# Mutating a nanobody against an Elysia lipocalin-family protein

The target is a lipocalin/cytosolic fatty-acid binding domain-containing protein from Elysia.

Target sequence: MDAGFGKWKVDMDRSQGVEEYALASGTPKEYCTKEVISKSVVTISMDGDEFVSKTEVPGMPAREIRFKIGVPFEYEAADGRKFKITTTYEDGKIVETVVTDKGEEAVTVREFIGDEIKATTTSMGKTSVQYMVKA

Starting nanobody: QVQLQESGGGLEQPGGSLRLSCATSGVISRIDATGWYRQAPGKQRELVATFLTGGPPLYADFVEGRFTISRDNAKNTVYLQMNGLRPEDTAVYYCHALEFLWSGLGALNYWGQGTQVTVSS

Backbone model:
């Protein structure tokens, strides 16, 4: 679990399907470039008994989410659509499941490999593989 | 919900100017980008200009310095000043707002109804 703490960025040179997945899931093509995606930084930390995930993308406000392992939380989009997010730790892997109120589902599995994270996201028959390295 | 209302379209001569406006309302604190796209008959919708929150504007290459995006935060309104209009700028112009979603679900796109810009040939 502690292996995930710190600052991380996506290694787009080794990642697979990231741009295609982003396009398929609604991100406009102008925001799906290697240059744009590779500039995001995710910081994982702990505050008391909560995990804190902070995402920073140049030119946008930082986004911060707090969660506990095994405890679902809700996110509500500006159109009122609700998502239930649950993060579990299974066989040394972090598994994040996102489900909409319409039953749409995305699953991200994070594996710790040396000093890197391999994140595999699957939704609607499409897969993205991101290799994340220390920032 | 986010609502987007465009105004300012119309008919112009080549070399003329128009100023488009887009008023935004609703849950605007979750919006990551605002801007303008256009769609000419028989063509796909394409980016014209956009603001990222807290960042500088991004312009499509075809703008060539002729258009300027700006905003009035007190009115939650984004503008597109279009100068040096050409017949190829004829299109429906759409106000656009973008919300990046949590992990694995991508993004939501919010669109206005569009305003017609016609530049005579």
């Amino acid at each position: 679990m502690d292996a995930g703490f710190g600052k991380w960025k996506v290694d787009m040179d080794r990642s697979q399907g990231v741009e295609e997945y982003a396009l398929a899931s609604g991100t406009p093509k102008e925001y799906c470039t290697k240059e744009v995606i590779s500039k995001s930084v995710v910081t994982i930390s702990m505050d008391g008994d909560e995990f804190v995930s902070k995402t920073e993308v140049p030119g946008m406000p930082a986004r911060e989410i707090r969660f506990k392992i095994g405890v679902p939380f809700e996110y509500e989009a500006a159109d009122g659509r609700k998502f239930k997010i649950t993060t579990t730790y299974e066989d040394g892997k972090i598994v994040e499941t996102v489900v909409t109120d319409k039953g749409e589902e995305a699953v991200t599995v994070r594996e710790f490999i040396g000093d890197e994270i391999k994140a595999t996201t699957t939704s609607m028959g499409k897969t993205s593989v991101q290799y994340m390295v220390k920032a | 919900q986010v609502q987007l209302q465009e105004s300012g379209g119309g008919l112009e001569q080549p070399g003329g100017s128009l100023r488009l406006s887009c008023a935004t309302s609703g849950v605007i604190s979750r919006i990551d980008a605002t801007g303008w796209y256009r769609q000419a008959p028989g063509k796909q919708r394409e980016l014209v200009a956009t603001f990222l929150t807290g960042g500088p504007p991004l312009y499509a290459d075809f703008v060539e310095g002729r258009f300027t995006i700006s905003r009035d935060n007190a009115k939650n309104t984004v503008y597109l000043q279009m100068n040096g209009l050409r017949p190829e700028d004829t299109a429906v112009y759409y106000c656009h707002a973008l919300e990046f979603l949590w992990s694995g679900l991508g993004a939501l796109n919010y669109w206005g109804q569009g305003t017609q810009v016609t530049v005579s040939s």

The site includes target helix residues Tyr21, Ser25 and Tyr31, loops around Met60 and Ala78, and strand residues Arg63, Tyr75 and Phe83. The nanobody engages it mainly through CDR3, its third binding loop.

Numbering is sequential along each chain, not by an antibody scheme. All structures and outcomes here come from prediction rather than measurement. Each step mutates the current lead, initially the starting nanobody.

## Step 1: Glu99Leu

Problem: Is predicted binding better after Glu99Leu in CDR3, or not?

Solution: It is far worse. Glu99 hydrogen-bonds to target Tyr75 and the Ala78 backbone, and rests against Ala77 and Ala78. Leucine's side chain cannot form those bonds, a likely cause, although the variant has no reliable pose to inspect.

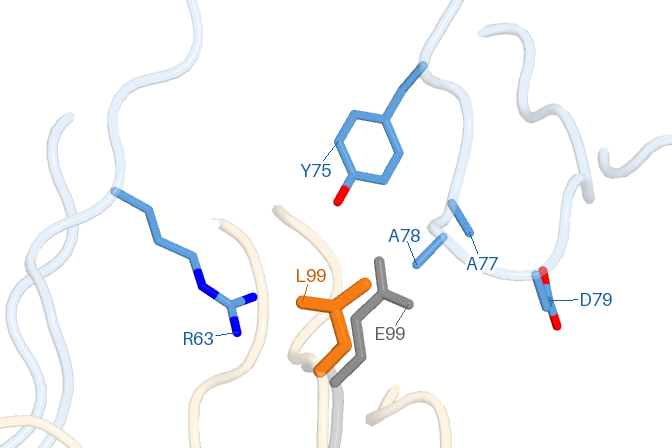
Glu99Leu near target Tyr75 and Ala78, with the old side chain gray, the new one orange and target residues blue. Only one of the repeated predictions is pictured each time, with dashes for its possible hydrogen bonds; the text follows the consensus of the predictions, so the two can differ.

## Step 2: Glu99Asn

Problem: Could you say whether the binder should attach better after Glu99Asn?

Solution: No, it is predicted to attach far less well. Again the pose is uncertain. Asparagine is polar but shorter and uncharged, suggesting that glutamate's reach, charge or both matter. Glu99 stays.

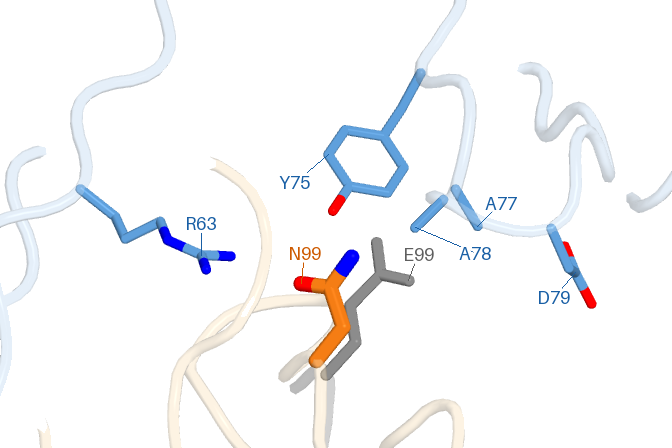
Glu99Asn laid onto the earlier pose, near target Tyr75 and Ala78.

## Step 3: Thr53Val

Problem: Is Thr53Val in CDR2 worth pursuing?

Solution: Not for binding; the prediction is about the same. Thr53 only grazes target Met60. Valine settles against target Tyr31 and Val57, but binder Phe100 loses its backbone hydrogen bond to target Arg63, perhaps offsetting the gain.

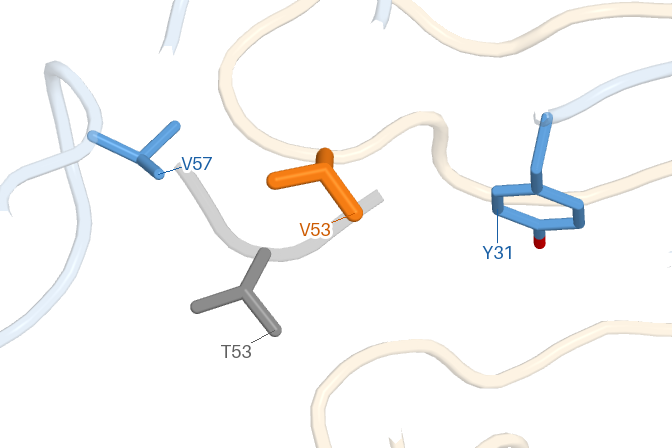
Thr53Val near target Tyr31 and Val57, with the old binder laid onto the new pose.

## Step 4: Leu108Val

Problem: What would you expect Leu108Val in CDR3 to do to binding strength, if anything?

Solution: Probably nothing, by the prediction. Leucine lies against target Arg81, while the shorter valine just brushes Arg81 and Asp79. That packing seems to contribute little.

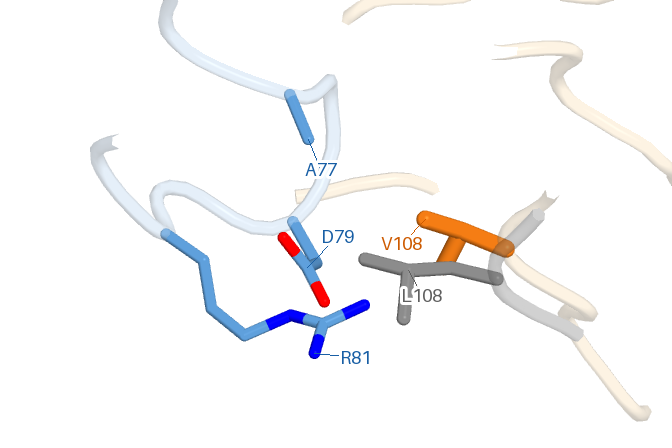
Leu108Val beside target Asp79 and Arg81.

## Step 5: Thr53Ser

Problem: Is modelled binding better after Thr53Ser, or not?

Solution: Not better; essentially unchanged. With one methyl group fewer, this CDR2 residue goes from skimming target Met60 to skimming Gly59, Met60 and Pro61, without firm contact either way.

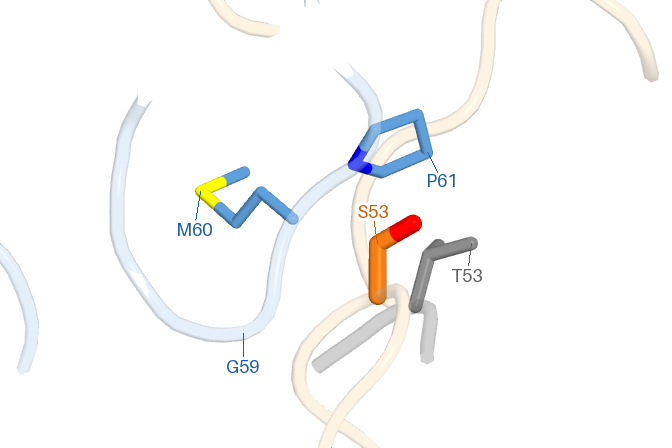
Thr53Ser beside target Gly59, Met60 and Pro61.

## Step 6: Leu105Phe

Problem: After Leu105Phe in CDR3, should the binder attach better than before?

Solution: No, it is predicted to attach about as before. The larger ring keeps leucine's contacts with target Phe83 and Val98 and adds Thr100, Glu104, Glu105 and Ala106. Binder Ser103 loses its hydrogen bond to target Glu96. Broader contact need not mean improvement.

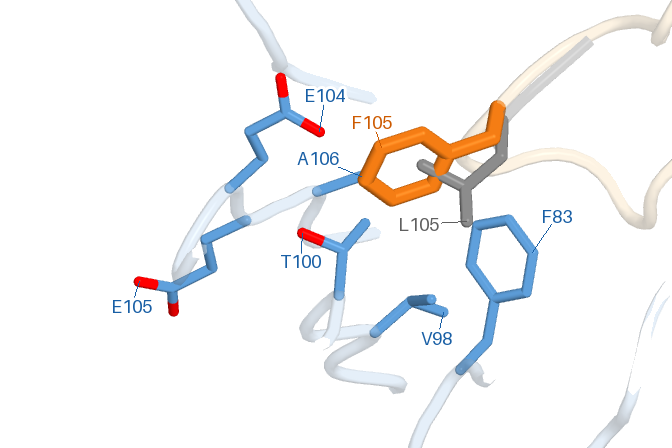
Leu105Phe among target Phe83, Val98, Thr100 and Glu104.

## Step 7: Gly54Ala

Problem: Is Gly54Ala in CDR2 worth pursuing for binding?

Solution: No, predicted binding hardly moves. Glycine brushes target Gly59, and alanine's methyl adds only a glancing contact with target Met60.

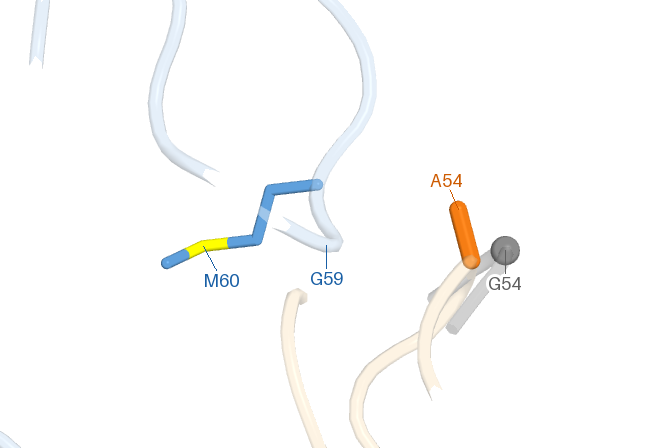
Gly54Ala beside target Gly59 and Met60.

## Step 8: Thr53Ile

Problem: What should Thr53Ile do to the strength of binding?

Solution: Probably nothing; the computed result is similar. Isoleucine is larger and more hydrophobic than threonine, yet it too merely grazes target Met60, so its extra surface apparently goes unused.

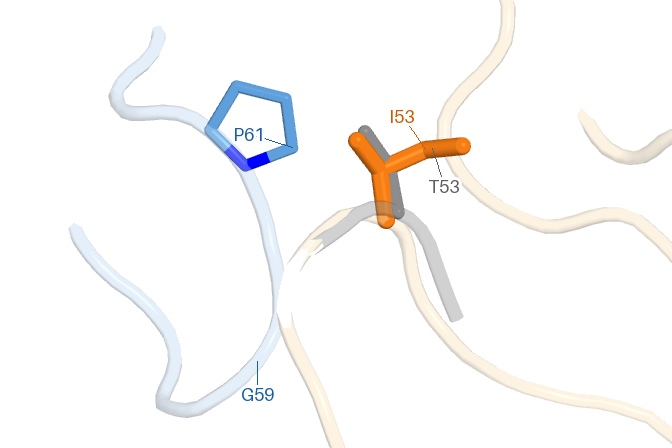
Thr53Ile near target Gly59 and Pro61.

## Step 9: Ser103Thr

Problem: Is predicted binding better after Ser103Thr in CDR3, or not?

Solution: Not better; about level. Serine's hydrogen bond to target Glu96 gives way to faint contacts with Ile85, Glu96 and Val98, while binder Leu105 gains packing against target Thr100. The bond appears dispensable or compensated.

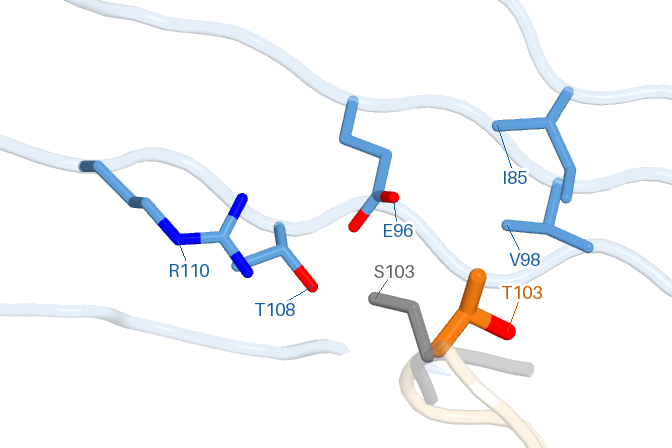
Ser103Thr near target Ile85, Glu96 and Val98.

## Step 10: Thr53Glu

Problem: Could you say whether Thr53Glu makes the binder attach better?

Solution: No, modelled attachment is much as before. Glutamate trades a light touch on target Met60 for packing against Pro61, and binder Ser103 loses its bond to target Glu96. Position 53 seems tolerant of small, hydrophobic and acidic residues alike.

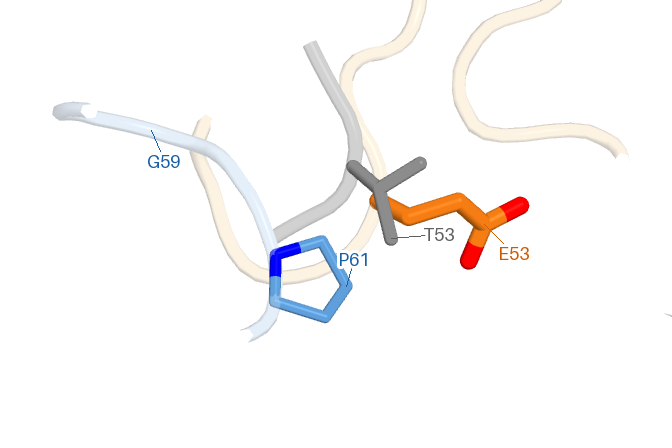
Thr53Glu beside target Gly59 and Pro61.

## Step 11: Ala107Asp

Problem: Is the CDR3 variant Ala107Asp worth pursuing?

Solution: No, it is predicted to bind worse. Alanine sits against target Thr27 and shares a backbone hydrogen bond with Ser25. Aspartate replaces both with a hydrogen bond to Thr27.

Binder Trp102 also exchanges target Ile65, Ile85 and Glu96 for Thr55 and Val57, and binder Leu105 reaches target Ala106. The larger, charged residue may disturb how CDR3 sits. The starting nanobody remains the current lead.

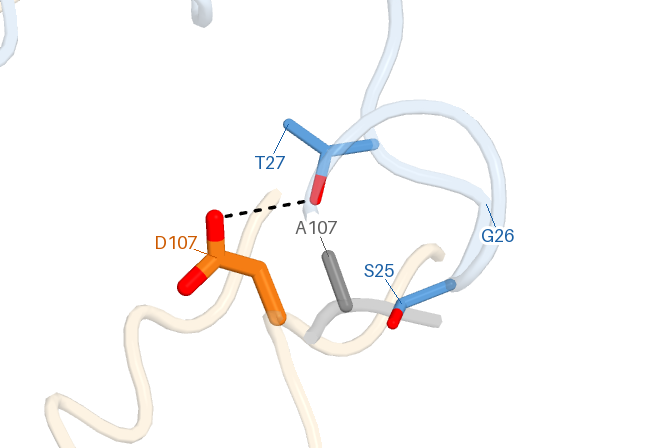
Ala107Asp beside target Ser25, Gly26 and Thr27.

## Step 12: Leu52Pro

Problem: What would you expect Leu52Pro in CDR2 to do to binding?

Solution: Probably strengthen it, according to the prediction. Position 52 shifts its packing from target Tyr31 to Met60, and binder Leu101 gains target Tyr75. Binder Ala33 loses target Tyr31, and binder Trp102 and Ser103 lose their hydrogen bonds to target Glu96.

These contacts alone do not explain the gain; proline's restricted backbone may favor a useful loop shape. This variant becomes the current lead.

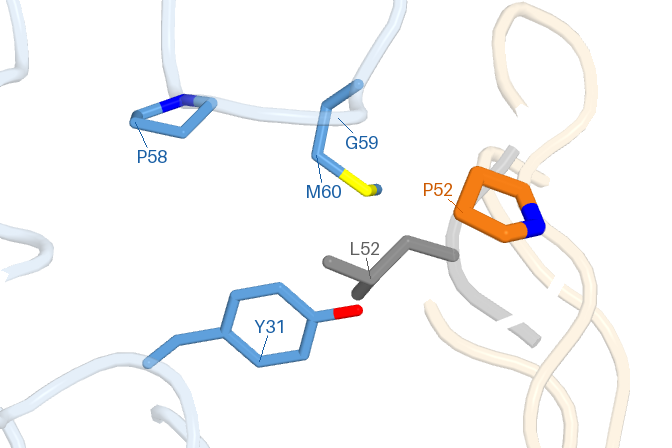
Leu52Pro near target Tyr31, Gly59 and Met60.

## Step 13: Phe100Leu

Problem: With Pro52 in place, is computed binding better after Phe100Leu in CDR3?

Solution: Not better; roughly unchanged. Leucine keeps the contact with target Met60 but loses Tyr31 and the backbone hydrogen bond to Arg63. A smaller hydrophobic residue apparently suffices. The current lead keeps Phe100.

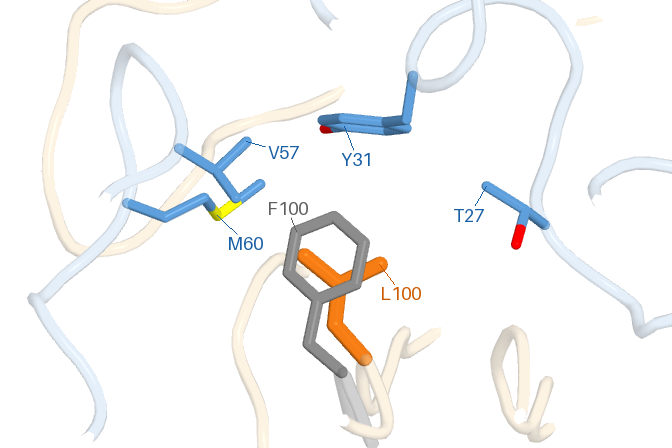
Phe100Leu among target Thr27, Tyr31, Val57 and Met60.

## Step 14: Gly54Leu

Problem: Should the binder attach better after Gly54Leu in CDR2?

Solution: Yes, it is predicted to attach better. Glycine only skims target Gly59 and Pro61. Leucine lies along Gly59, Met60 and Pro61 and makes a backbone hydrogen bond with Gly59. It plausibly covers nonpolar surface beyond alanine's reach, although alanine was tried without Pro52.

Elsewhere, binder Phe100 gains target Thr27, and binder Trp102 gains target Phe83 and a backbone hydrogen bond to Thr55. Binder Leu101, Gly104 and Leu105 lose target Tyr75, Tyr21 and Val98, respectively, so the effect may not be purely local. Leu52Pro + Gly54Leu becomes the current lead.

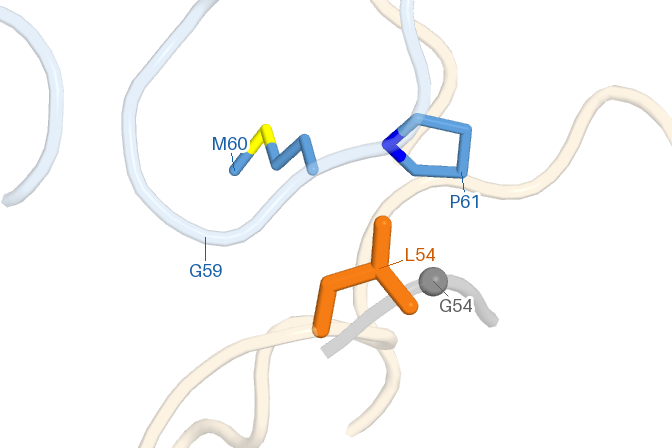
Gly54Leu beside target Gly59, Met60 and Pro61.

## Step 15: Gly106Ser

Problem: Is Gly106Ser in CDR3 worth pursuing for binding?

Solution: Yes, it binds better in the model. Glycine scarcely meets target Ser25 and Thr27, whereas serine hydrogen-bonds to Ser25. Binder Leu105 also gains packing against target Ala22. A small polar residue seems to suit this polar spot on the helix, and Ser106 joins the current lead.

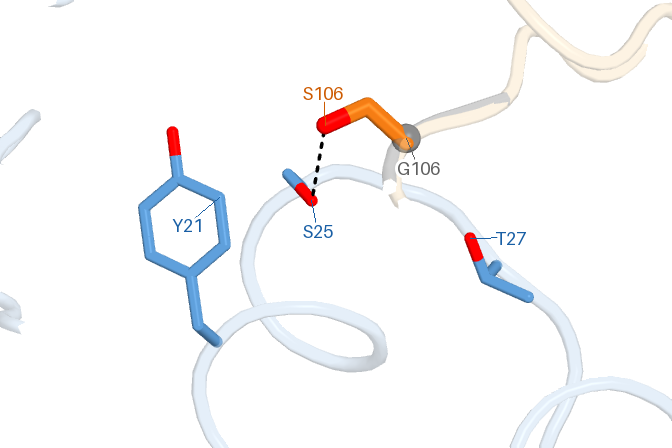
Gly106Ser near target Tyr21, Ser25 and Thr27.

## Step 16: Arg30Lys

Problem: What, if anything, should Arg30Lys in CDR1 do to binding strength?

Solution: Probably nothing; the prediction holds steady. Lysine keeps the hydrogen bond to the backbone of target Glu76. It loses packing against target Tyr75 and Ala78 and a backbone bond to Arg63, but also avoids arginine's close approach to that positive residue. These effects may cancel, and Arg30 stays.

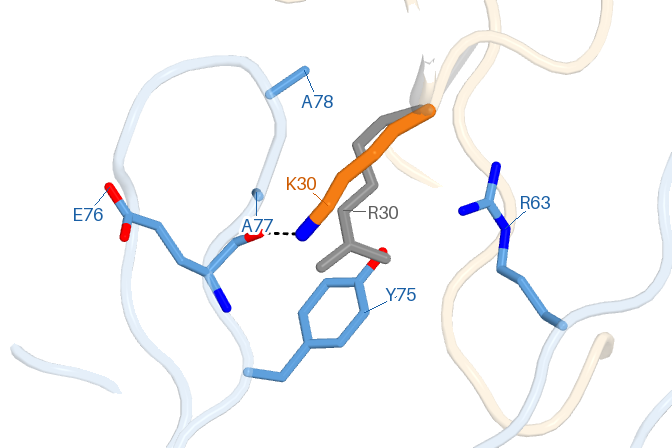
Arg30Lys near target Arg63, Tyr75, Glu76 and Ala78.

## What this target wants from a binder

The best design is Leu52Pro + Gly54Leu + Gly106Ser. It has a confidently modelled interface and is predicted to bind far better than the start.

Final sequence: QVQLQESGGGLEQPGGSLRLSCATSGVISRIDATGWYRQAPGKQRELVATFPTLGPPLYADFVEGRFTISRDNAKNTVYLQMNGLRPEDTAVYYCHALEFLWSGLSALNYWGQGTQVTVSS

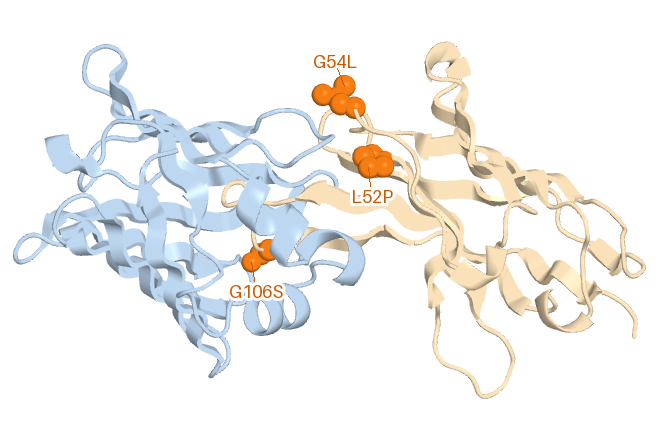
The final complex, with the target pale blue, the binder pale orange and the mutated side chains as orange spheres.

The predictions favor glutamate at binder position 99, bonding to target Tyr75 and the Ala78 backbone. In CDR2 they favor proline at 52 and leucine at 54, beside the target's Gly59 to Pro61 loop. Near target Ser25 they favor small residues: a hydrogen-bonding serine at binder position 106 and alanine at 107.

Hydrophobic binder residues Leu98, Phe100, Leu101, Trp102 and Leu105 supply much of the modelled packing. Of these, only 100 and 105 were varied, and each accepts another hydrophobic side chain. The mutations tried at binder positions 30, 53, 103 and 108 offer no predicted gain. The changes to avoid are an aspartate at 107 and, above all, replacing Glu99 with leucine or asparagine.